The target is a peptidase S24/S26A/S26B/S26C domain-containing protein from a Halobacteriovoraceae bacterium.

Target sequence: MKITKEEFNKIKSNFKKPRQVKILTGSMDPFIKAGDRVTIRPFNSEDLKEFDTIVFWQDDKLICHFLYKKEVRSDSLVYHTKGLNSKELDSPVNEEQILGVVTAPTLPSWKKFLMRFIF

Starting nanobody, numbered sequentially along the chain: EVQLVESGGGLVQPGGSLRLSCAASGRTFSRYDFGWFRQAPGKGRELVASISHDSRIIYYPDSVEGRFTISRDNAKRMVYLQMNSLRAEDTAVYYCAARIADGLYDPKIYWGQGTQVTVSS

All structures and binding outcomes here are predictions from modeled interfaces, not measurements.

With Asp102Glu/Gly103Gln in the nanobody's CDR3, predicted affinity falls sharply. In the parent, Asp102 lies near the like charge of target Glu50, to which the Gly103 backbone hydrogen-bonds. Glutamate keeps that charge and glutamine may crowd the loop, but the mutant has no reliable pose to confirm either effect.

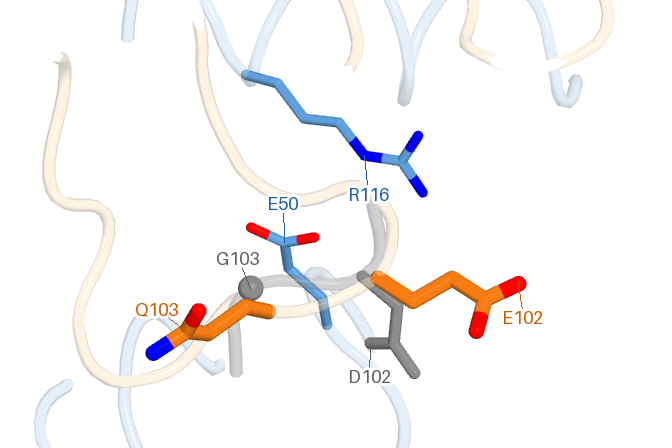
Asp102Glu/Gly103Gln is overlaid on the parent's pose near target Glu50 and Arg116, with old side chains gray, new ones orange and target residues blue. In every panel, a dashed line is a polar contact in that particular model; the description keeps to bonds found in a majority of the models.

Ile51Phe/Arg99Met is predicted to bind far worse. Ile51 in CDR2 only grazes target Phe113, whereas Arg99 in CDR3 forms a salt bridge with target Glu50, hydrogen-bonds to the Arg116 backbone and lies against Arg116 and Phe117. Methionine cannot form that bridge, a plausible cost, though the mutant's placement is uncertain and Phe51 may contribute.

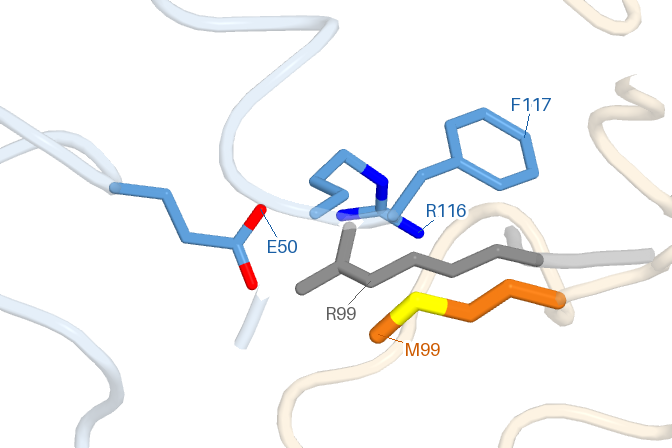
Arg99Met is shown with target Glu50, Arg116 and Phe117.

Arg99Trp alone is predicted to be very harmful. Tryptophan offers a broad nonpolar face and removes the positive charge beside target Arg116, yet no dependable pose emerges. Pairing with target Glu50 probably matters more than relieving that repulsion.

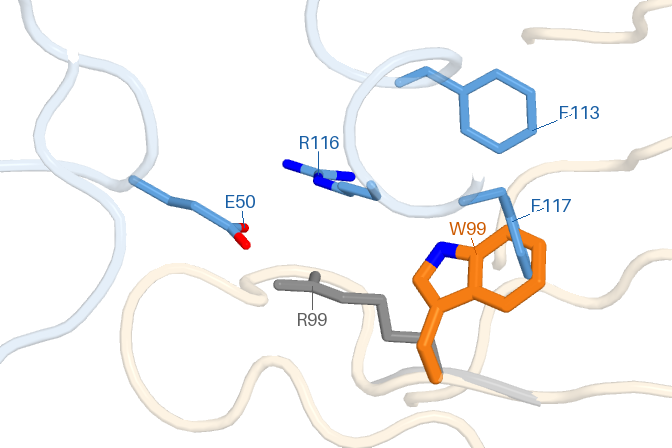
Arg99Trp is overlaid on the parent's pose beside target Glu50, Phe113, Arg116 and Phe117.

The CDR3 pair Tyr105Asn/Ile109Phe is predicted to be harmless, with no clear gain, so the parent stays. Asn105 keeps little of the tyrosine's contact with target Lys70, while Phe109 reaches target Arg116 as well as Phe117. Nanobody Leu47 and Leu104 pick up contacts, but Arg99 loses its hydrogen bond and its contact with target Phe117, and Pro107 leaves target Tyr68. Gains and losses may cancel.

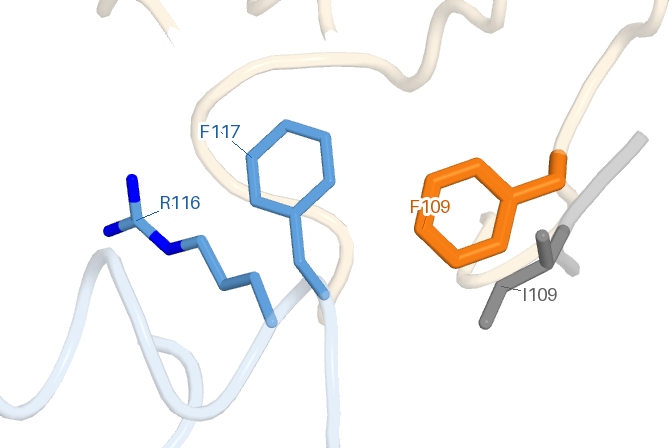
Ile109Phe is shown with target Arg116 and Phe117.

Predicted affinity decreases with Ile57Ser/Tyr105Ser. The parent's Ile57, in CDR2, rests against Ser109, Trp110 and Phe113 on the target's helix, and Tyr105 meets target Lys70. Small polar serines would cover less of both surfaces, but the mutant cannot be placed reliably and neither change is tested alone.

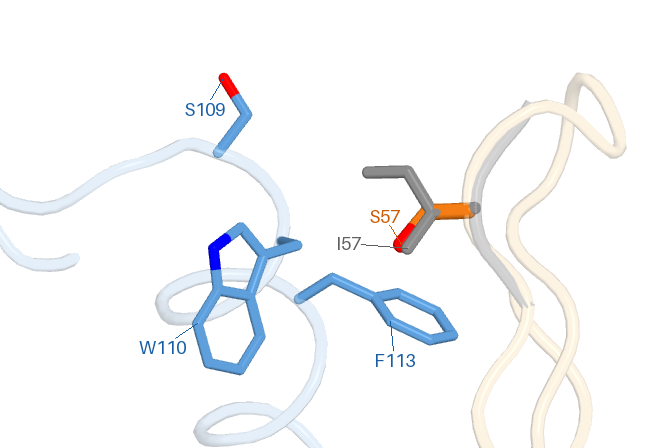
Ile57Ser is overlaid on the parent's pose beside target Ser109, Trp110 and Phe113.

The Asp102His mutant is predicted to bind worse. Removing a negative charge near target Glu50 looks attractive on paper, yet the model finds no convincing pose. The contacts do not explain this loss; aspartate may help shape CDR3.

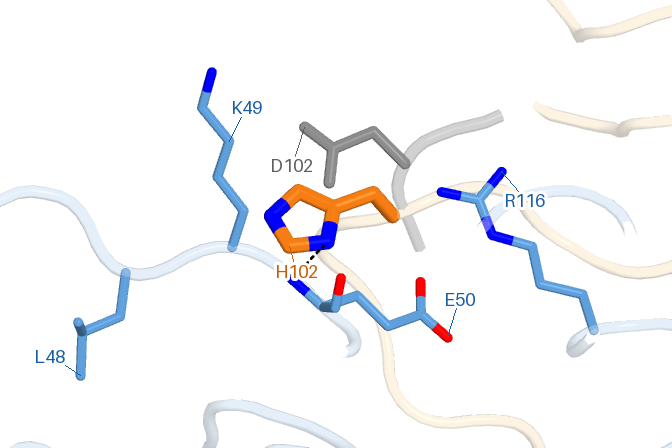
Asp102His is shown with target Leu48, Lys49, Glu50 and Arg116.

Leu104Phe leaves predicted affinity about level and is not kept. This CDR3 leucine sits between the target's loop (Lys49, Glu50) and strand (Leu67, Lys69, Lys70), with a backbone-to-backbone hydrogen bond to Lys70. Phenylalanine preserves all this and also reaches target Leu48 and Tyr68. The site seems to accept a larger hydrophobic group without rewarding it.

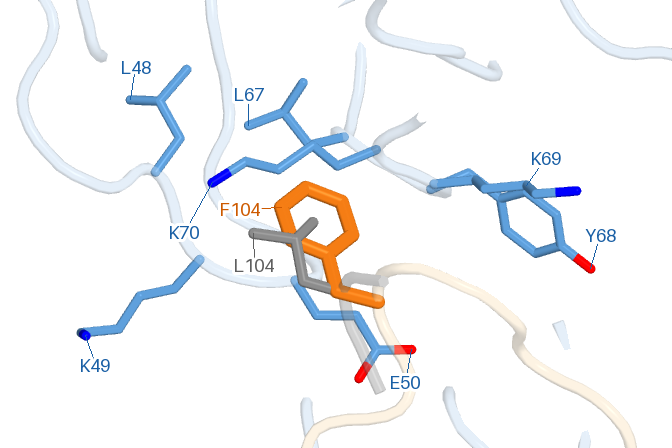
Leu104Phe is shown among target Leu48, Lys49, Glu50, Leu67, Tyr68, Lys69 and Lys70.

Gly103Leu is predicted to be harmful. Glycine bonds to target Glu50 through its backbone, and the leucine mutant has no trustworthy pose. Together with the earlier glutamine mutant, this suggests that the loop needs glycine's small size or conformational freedom here.

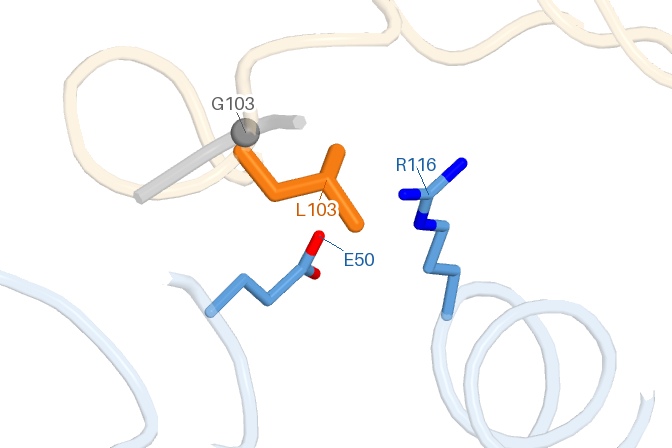
Gly103Leu is shown with target Glu50 and Arg116.

Predicted affinity rises with Leu104Ile, and this mutant becomes the parent. Isoleucine touches the same target residues as leucine and keeps the backbone bond to Lys70. Next door, nanobody Tyr105 now reaches target Leu77, although Arg99 loses its hydrogen bond to the target Arg116 backbone. Branching closer to the backbone may seat the loop better against the strand.

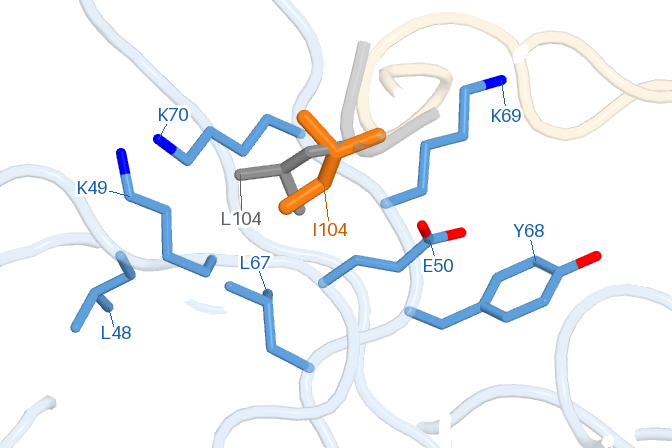
Leu104Ile is shown among target Leu48, Lys49, Glu50, Leu67, Tyr68, Lys69 and Lys70.

Ile57Met/Lys108Arg is predicted to be helpful, and both changes carry forward. Met57 meets target Ser109, Trp110 and Phe113 as isoleucine did, while position 108 in CDR3 makes no lasting contact with either side chain. Nanobody Ala97 gains contact with target Phe117 and Arg99 recovers its hydrogen bond, while Ile104 lets go of target Lys49. Flexible methionine may fit the aromatic surface better, but the credit cannot be divided.

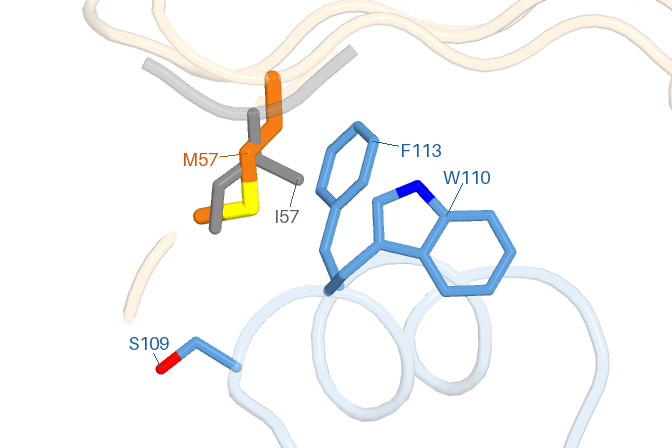
Ile57Met is shown with target Ser109, Trp110 and Phe113.

With Asp33Glu/Ile109Leu, predicted affinity increases, making this the new parent. Glu33 in CDR1 keeps aspartate's salt bridge to target Arg116 and its contacts with Phe113 and Phe117, and Leu109 stays against target Phe117. The Gly103 bond to target Glu50, absent in the preceding parent, returns. Meanwhile, nanobody Arg99 and Ala101 lose hydrogen bonds to target Arg116, and Ala97 leaves Phe117. These conservative changes may refine the fit, though the contacts give no clear reason for the gain.

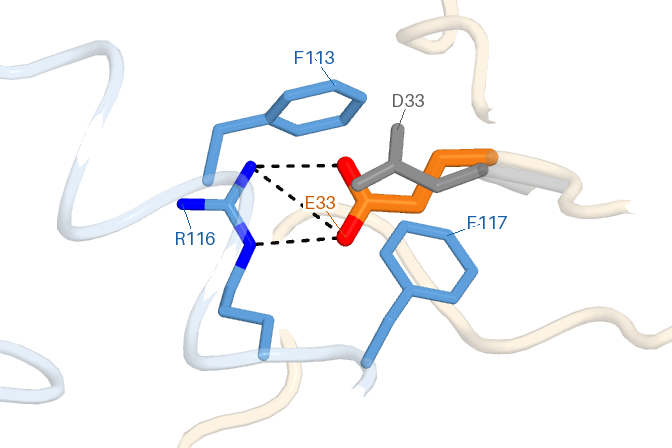
Asp33Glu is shown with target Phe113, Arg116 and Phe117.

Arg31Asp makes no real difference to predicted affinity and is not adopted. Neither side chain at this CDR1 position holds a steady contact with the target, which probably explains why reversing the charge is tolerated. Nanobody Tyr59 gains contact with target Phe113 without evident benefit.

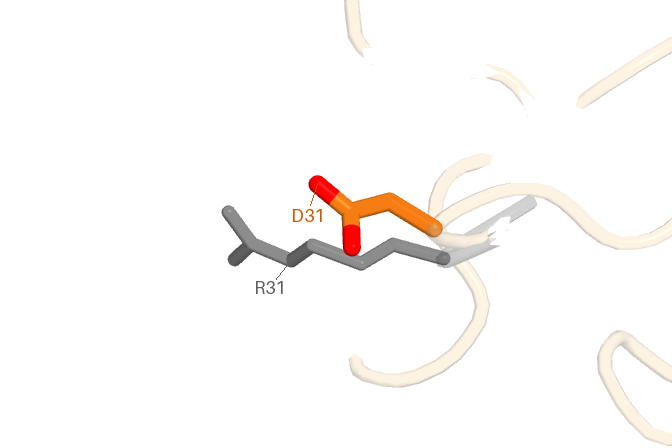
Arg31Asp is shown with no target residue close enough to draw.

Asp102Leu/Tyr105His is predicted to bind much worse. Asp102 only brushes target Glu50 in this parent, and leucine makes no steady contact. Tyr105 now spans target Lys70, Val72 and Leu77; histidine retains only Lys70, adding a hydrogen bond to its backbone. The Gly103 bond to target Glu50 also disappears. Lost hydrophobic coverage and a disturbed loop could both contribute.

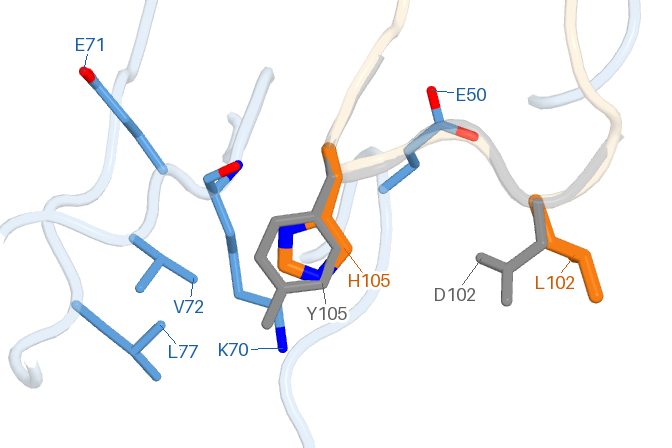
Asp102Leu/Tyr105His is shown with target Glu50, Lys70, Glu71, Val72 and Leu77.

Predicted affinity falls steeply for Arg99Ser/Tyr105Lys, whose position on the target is unresolved. Serine cannot replace arginine's salt bridge to target Glu50, and lysine would put a positive charge where the ring lay against target Lys70, Val72 and Leu77. The result fits the other Arg99 replacements, though either change could be responsible.

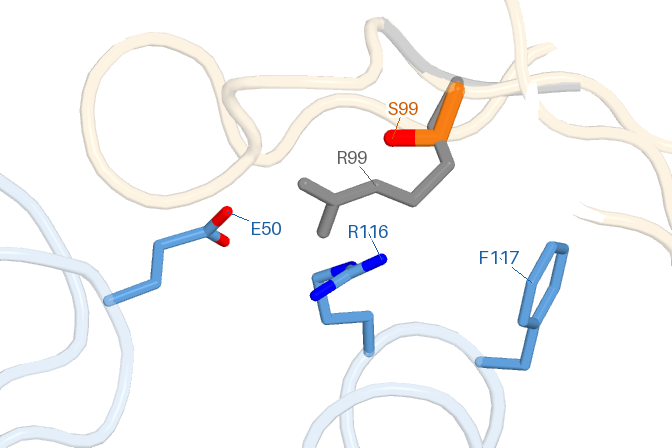
Arg99Ser is overlaid on the parent's pose beside target Glu50, Arg116 and Phe117.

Tyr59Arg/Tyr105Asn is predicted to be strongly harmful, and no credible pose remains. Tyr59 in CDR2 lies against target Leu114, a nonpolar partner poorly suited to arginine. Asn105 was tolerated earlier alongside Phe109, which might implicate Arg59, but Tyr105 has since gained target Val72 and Leu77 and may now be harder to replace.

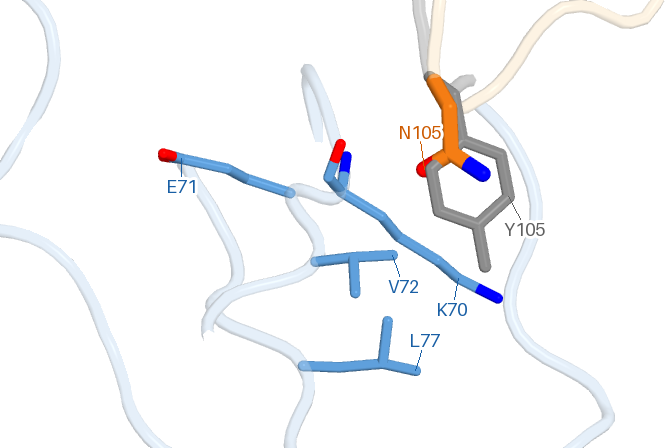
Tyr105Asn is overlaid on the parent's pose beside target Lys70, Glu71, Val72 and Leu77.

The CDR1 mutant Glu33Pro/Phe34Ser is predicted to bind far worse. Proline cannot supply Glu33's salt bridge to target Arg116. Phe34 scarcely meets target Phe117, but this position usually supports the nanobody's core, so serine may loosen the fold. Without a reliable pose, both explanations are tentative.

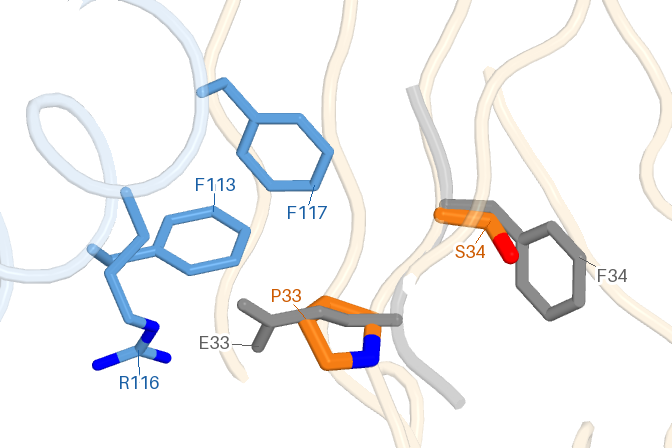
Glu33Pro/Phe34Ser is overlaid on the parent's pose beside target Phe113, Arg116 and Phe117.

The best design carries Asp33Glu/Ile57Met/Leu104Ile/Lys108Arg/Ile109Leu. It is predicted to bind far better than the starting nanobody, with a confidently modeled interface.

Final sequence: EVQLVESGGGLVQPGGSLRLSCAASGRTFSRYEFGWFRQAPGKGRELVASISHDSRMIYYPDSVEGRFTISRDNAKRMVYLQMNSLRAEDTAVYYCAARIADGIYDPRLYWGQGTQVTVSS

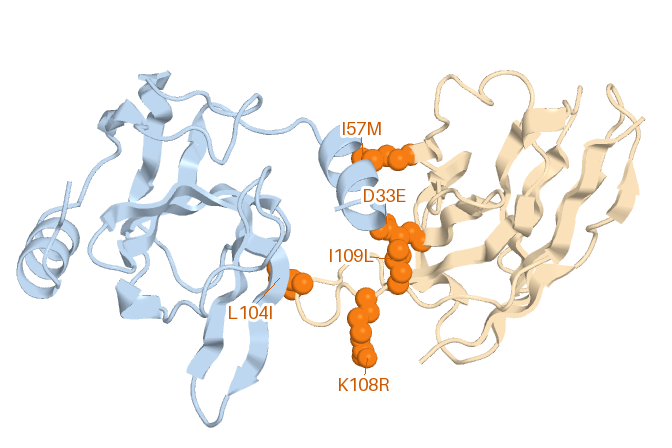
The whole final complex is shown with the target pale blue, the nanobody pale orange and side chains that differ from the start as orange spheres.

The predictions favor a binder that covers two largely nonpolar surfaces and pairs with the nearby charges. On the target's helix, Phe117 is surrounded by nanobody Phe37, Leu47 and Leu109, while Phe113 is met by nanobody Ser50, Ser52 and Met57, and Leu114 by Tyr59. Along the target's strands, the preferred residues are hydrophobic: isoleucine at nanobody position 104, with its backbone bonded to target Lys70, tyrosine at 105 to reach target Val72 and Leu77, and Pro107 against target Tyr68 and Lys69. The favored charges are an acid at nanobody position 33 for target Arg116 and arginine at 99 for target Glu50.

The models argue against removing either salt bridge, adding bulk at nanobody Gly103, or replacing Asp102 merely because it sits near a like charge. Polar replacements at 57, 59 and 105 warrant caution, though they were tested only in pairs. Extra contacts alone do not ensure better predicted binding, and the gains here come from conservative changes that keep the chemistry and adjust the shape.